A minibinder for a Geotrichum candidum Rx N-terminal domain-containing protein

The target was an Rx N-terminal domain-containing protein from Geotrichum candidum, or possibly a single domain of it.

Target sequence: MHALRDREKGVQASLDDVEALIARLLYETRLLDGKMRDVEEAVELFGSKVGKLEQRVKGMSDLGFEKDVGGGVVGWFKRVINVV

Starting binder sequence: MEEIKKEAFKLADILGELEKLMNENPSEEEVEKKKEEAAKLGDKILKKINKKIKETKDEEERKKYEKLRLIVEWALAHIFYAVAMLLLRIFRSQ

Structure prediction before any mutation:
Amino acid sequence: MHALRDREKGVQASLDDVEALIARLLYETRLLDGKMRDVEEAVELFGSKVGKLEQRVKGMSDLGFEKDVGGGVVGWFKRVINVV
Amino acid sequence: MEEIKKEAFKLADILGELEKLMNENPSEEEVEKKKEEAAKLGDKILKKINKKIKETKDEEERKKYEKLRLIVEWALAHIFYAVAMLLLRIFRSQ
């Protein structure tokens, strides 16, 4: 009787430890999923904003916009800032 | 105007640094640091521009500040897009 009850208590304590670990892993997984979702939403949001703002900048004919000069996006910003 | 333009050039430099990081394996901390740097500078610039727009009586001068605001917002959108893409790559690799 005592040996079986002691073994059962040890098994129950071990199961409680596993349940606590599982709960923590599920919580941490949910946190990571939230971070992923936030970043995915940010990509969509800022990708859309880049496109819309670029069209507005291109529509300002008095900025002297020159698309083919090169220097990439950074060079483009510096040229457009300079013209204002 | 020239002070604000110099600050906007610094935003463009931050974008260049982020584009360089796109060719590397930066840590989440490194990317977040660049994001915070850009956000702080961008907020400073936009506050200065909005103040000038409110204070300036000359319509042509105000229009110049409005154009600069659009360019700064455009630069910030590019920056935060780059940050988001870097963070997405980092999180997908975990």

All structures and effects described here were predicted by computer, and none has been confirmed by experiment.

The first round made the change F80H in the binder's third helix, which is expected to help binding. Phe80 had rested against target Phe46, and histidine kept the same partner, so the contacts alone did not explain the gain. A smaller, more polar ring may have been better suited to meeting both an aromatic neighbour and water. This design became the template, the best so far and the basis for the next change.

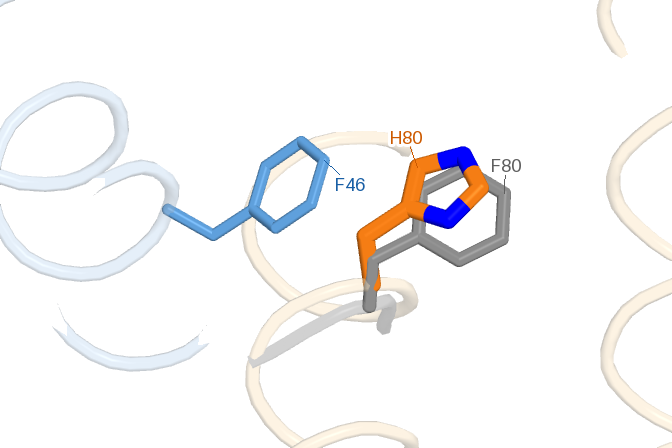
F80H beside target Phe46, with the old side chain in gray, the new one in orange and the target in blue. In every panel, a dashed line is a polar contact in that particular model; some don't hold up in repeat predictions, and the text doesn't count them.

W74F, also in the third helix, came next and is expected to help. Trp74 had lain among target Leu53, Glu54, Val57, Trp76 and Phe77. Phenylalanine retained all of these and added Val50 and Phe65. Elsewhere, binder Ile71 reached target Phe77, while binder Lys5, Leu70 and Glu73 lost their packing against target Val84, Met60 and Leu53, respectively. The smaller ring probably settled more comfortably into this largely hydrophobic pocket. Phe74 joined His80 in the template.

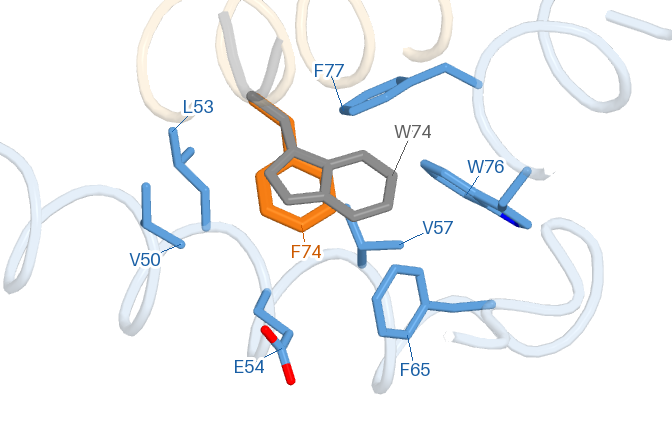
W74F among target Val50, Leu53, Glu54, Val57, Phe65, Trp76 and Phe77.

The third round tried M85R, which is expected to make little difference. Methionine and arginine both touched target Val43 from the third helix, the arginine presumably through the hydrocarbon part of its chain. Binder Tyr81 also picked up target Val43 and Val50, and binder Leu88 met target Glu40, but these additions brought no clear benefit. The template kept Met85.

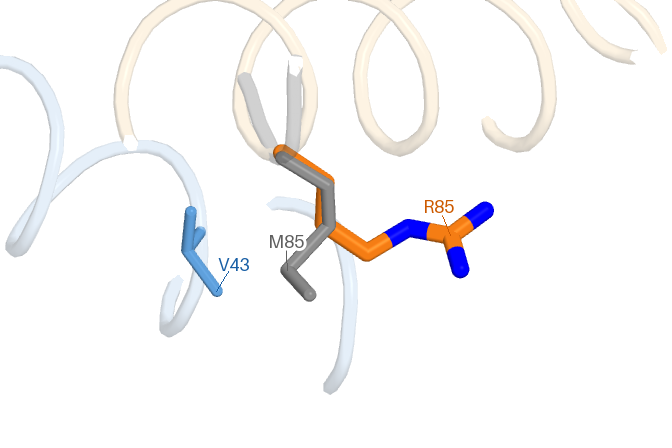
M85R next to target Val43.

Y81Q, one helical turn away, is expected neither to help nor to hurt. The tyrosine had covered target Phe46 and Gly47, whereas glutamine lay against Phe46 and Val50. Binder Leu88 again reached target Glu40. An aromatic ring was apparently not essential at position 81, and the change was not carried forward.

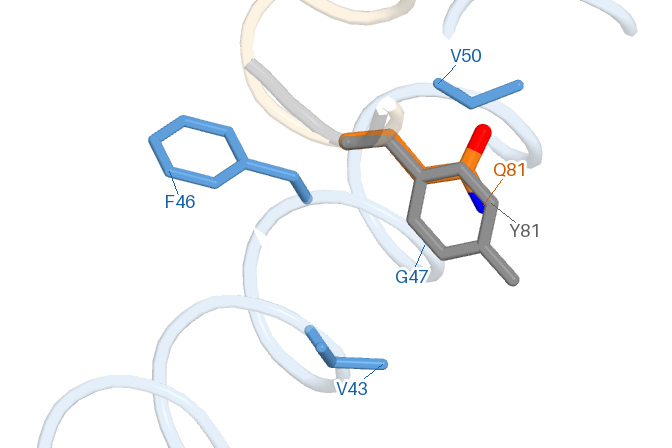
Y81Q with target Val43, Phe46, Gly47 and Val50.

Round five moved to the second helix with E28Q, a change expected to leave binding much as it was. Glu28 had formed a salt bridge with target Lys35, and the uncharged glutamine found no lasting partner on the target. The bridge may have been worth little, as is common for charge pairs that compete with surrounding water. Glu28 stayed in the template.

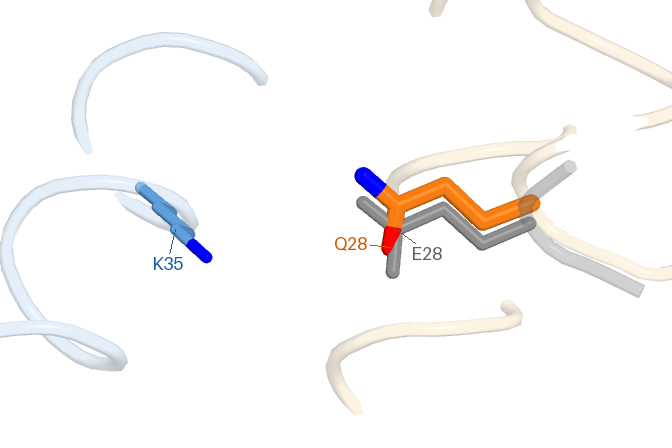
E28Q near target Lys35.

Position 81 was changed again in round six, through Y81L, and the effect is expected to be neutral. Leucine preserved the tyrosine's contacts with target Phe46 and Gly47 and added Val43 and Val50, while binder Arg92 formed a salt bridge with target Glu40. A longer list of contacts thus did not mean a better design. With aromatic, polar and aliphatic side chains faring alike, the position appeared permissive, and tyrosine was retained.

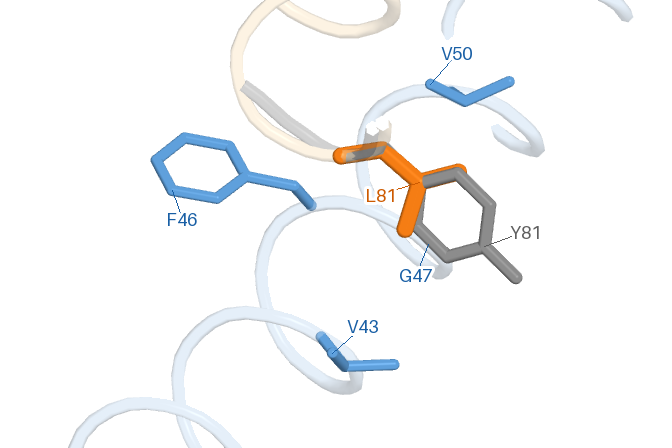
Y81L with target Val43, Phe46, Gly47 and Val50.

The seventh round introduced K67V in the third helix, which is expected to hurt. Lys67 had served two purposes, lying against target Met60, Leu63 and Val84 while pairing its charge with target Asp62. Valine reached only Met60. Binder Lys5 also exchanged its hydrogen bond to the backbone of target Val84 for a packing contact. Lysine's length and charge both plausibly mattered, although a change that removed them together could not tell them apart. The template kept Lys67.

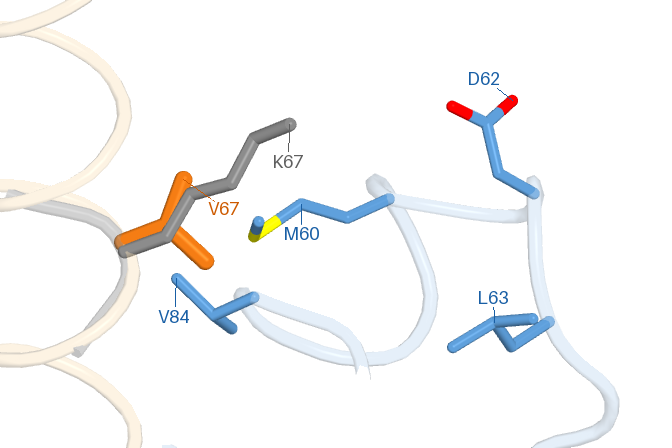
K67V with target Met60, Asp62, Leu63 and Val84.

Near the binder's C-terminus, F91Y is expected to have no appreciable effect. Either ring sat against target Leu32, Lys35, Met36 and Val39. The patch seemed to accommodate the added hydroxyl without gaining anything from it, and Phe91 remained.

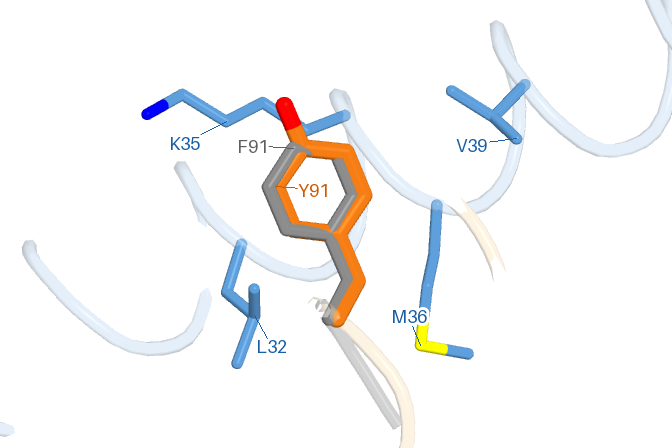
F91Y against target Leu32, Lys35, Met36 and Val39.

Round nine tested L70Q in the third helix, and this is expected to hurt severely. Leucine had nestled against target Arg56 and Val57, but glutamine left both and touched Met60 instead. The disturbance spread to the neighbouring turns, where binder Lys67 lost its salt bridge with target Asp62 and binder Phe74 lost target Phe65. A polar amide was probably a poor match for the valine and the hydrocarbon stem of the arginine, and leucine may also have held its neighbours in register. The change was dropped.

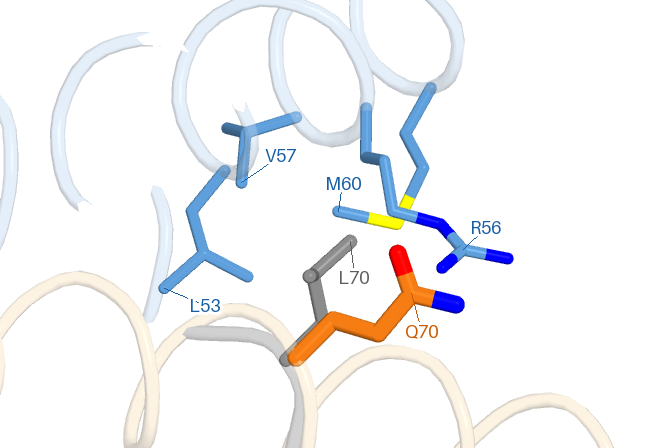
L70Q with target Leu53, Arg56, Val57 and Met60.

In the first helix, F9V is expected to leave binding about the same. The template's Phe9 leaned on target Lys78, while the shorter valine only grazed target Ile81 and Asn82. The ring's contact with the lysine therefore seemed dispensable, but removing it offered no advantage, and the template was unchanged.

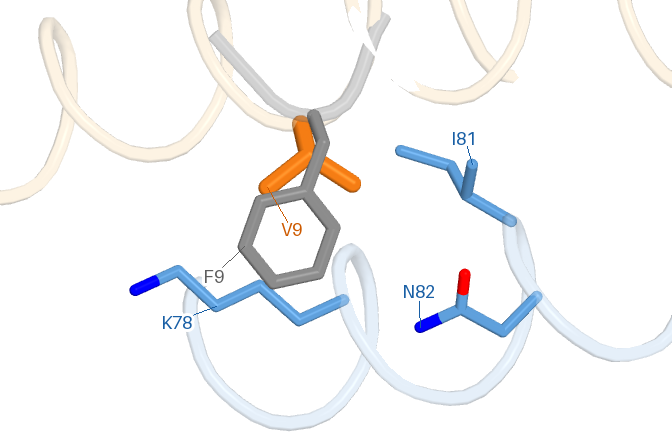
F9V near target Lys78, Ile81 and Asn82.

The eleventh round brought E73I, which is expected to hurt greatly. Glu73, in the third helix, had only brushed target Leu53. Isoleucine instead engaged target Leu15, Val18 and Glu19, outside the site that the template occupied. Binder Phe74 lost target Val57, binder Ala77 moved from target Lys49 and Val50 to Phe46, and binder Met1 and Lys5 came against target Val84. Together these shifts suggested that the new hydrophobic side chain had drawn the binder into a less favorable pose. Glutamate may have been useful precisely because it offered no competing sticky surface, and it was kept.

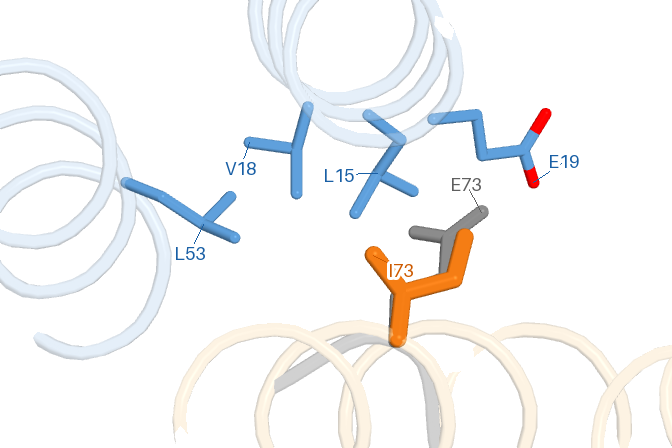
E73I, with the old binder laid onto the new pose, near target Leu15, Val18, Glu19 and Leu53.

I71V, which shortened a third-helix side chain by one carbon, is expected to be neutral. Isoleucine had touched target Phe77, Val80 and Ile81, and valine gave up only Ile81. The remaining hydrophobic contact was apparently sufficient. The template continued with Ile71.

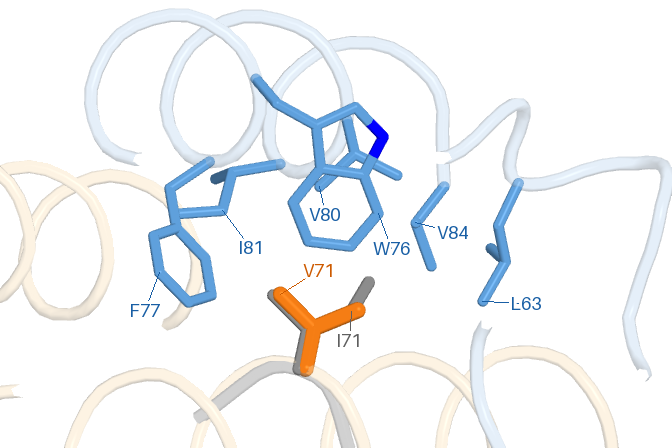
I71V among target Leu63, Trp76, Phe77, Val80, Ile81 and Val84.

Round thirteen exchanged one isomer for another with L68I, and no real effect is expected. Both side chains made only glancing contact with target Val84, so moving the branch point probably altered little at the interface. Leu68 was left in place.

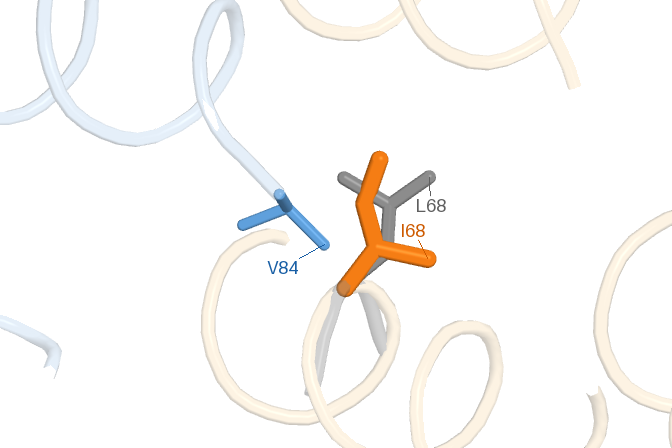
L68I near target Val84.

The following change, H78E in the third helix, is expected to hurt. Histidine had fitted among target Val50, Val73 and Phe77, and glutamate no longer reached Val73. Binder Phe74 also lost target Phe65. New contacts from binder Lys5, Leu70 and Glu73 to target Val84, Met60 and Leu53, respectively, did not compensate. The likely cost lay in replacing a mostly neutral ring with a carboxylate, which is hard to strip of water in nonpolar surroundings. The template retained His78.

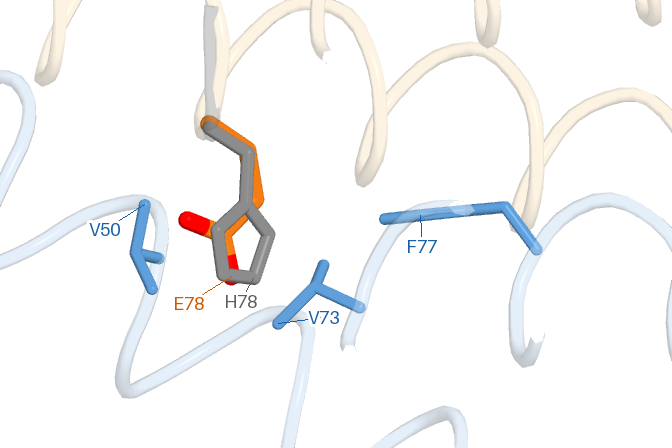
H78E with target Val50, Val73 and Phe77.

In round fifteen, K64S is expected neither to help nor to hurt. Lysine and serine alike scarcely reached target Val84. Unlike binder Lys67 a turn further along the third helix, this lysine had no salt bridge to the target to lose, which may explain the tolerance. The change was not adopted.

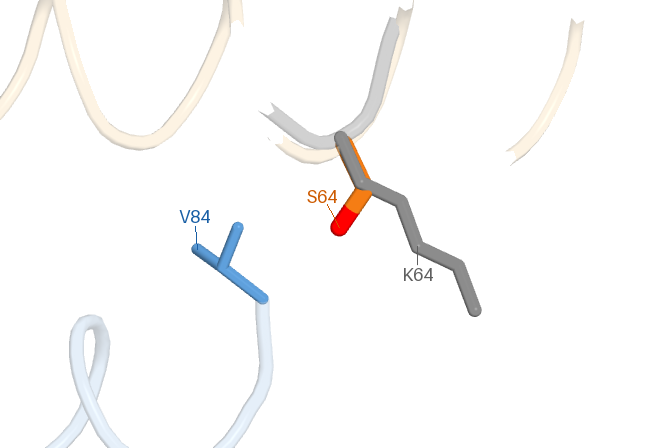
K64S near target Val84.

Round sixteen tried L68M, which is expected to matter little. Where leucine had only skimmed target Val84, the longer methionine lay against both Ile81 and Val84, and binder Ile71 also reached target Val84. Extra packing at this edge seemed to be of little value, in keeping with the similar outcome for isoleucine. The template kept Leu68.

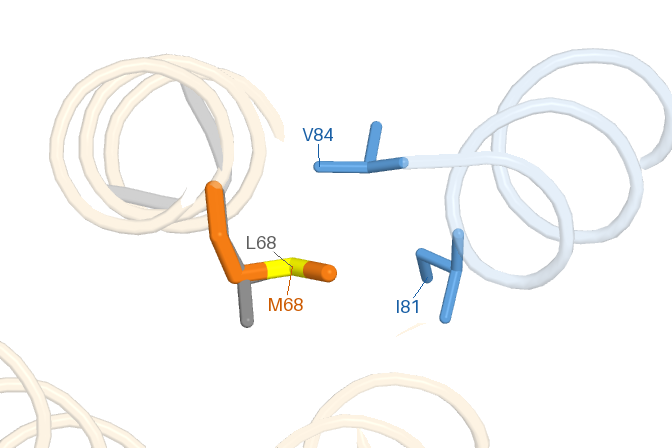
L68M with target Ile81 and Val84.

The best design overall was the template from the second round, F80H+W74F. It was predicted to bind far better than the starting design, and its interface was modelled with confidence.

Final binder sequence: MEEIKKEAFKLADILGELEKLMNENPSEEEVEKKKEEAAKLGDKILKKINKKIKETKDEEERKKYEKLRLIVEFALAHIHYAVAMLLLRIFRSQ

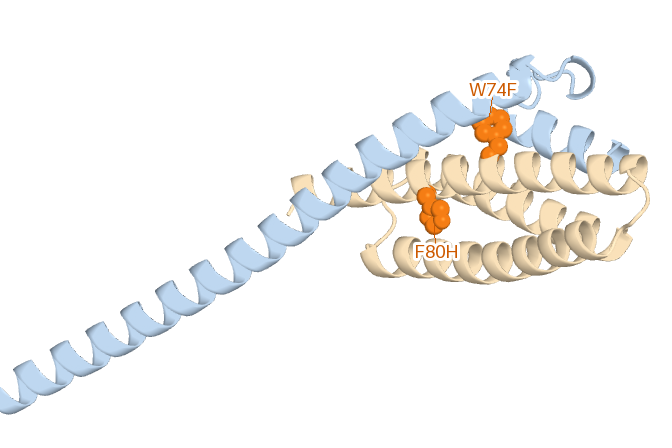
The final complex, with the target in pale blue, the binder in pale orange and the side chains changed by F80H+W74F as orange spheres.

The predictions favored a binder that laid its third helix along the target's largely hydrophobic helical face. At the centre, they preferred phenylalanine to tryptophan at binder position 74, in the pocket lined by target Val50, Leu53, Val57, Phe65, Trp76 and Phe77, and histidine to phenylalanine at position 80, beside target Phe46. Around these, they favored a long, positively charged side chain at binder position 67 to reach target Asp62, a hydrophobic one at 70 against target Arg56 and Val57, and a histidine ring at 78 among target Val50, Val73 and Phe77. Each of these preferences rested on comparison with a single alternative.

Binder positions 9, 28, 64, 68, 71, 81, 85 and 91 tolerated the changes tried, although those at 68, 71 and 91 were conservative, and added peripheral contacts brought no clear reward. The changes to avoid, according to the predictions, were a short uncharged residue at 67, a polar amide at 70, a negative charge at 78, and a hydrophobic replacement for Glu73, a binder residue that hardly touched the target yet appeared to help preserve the pose.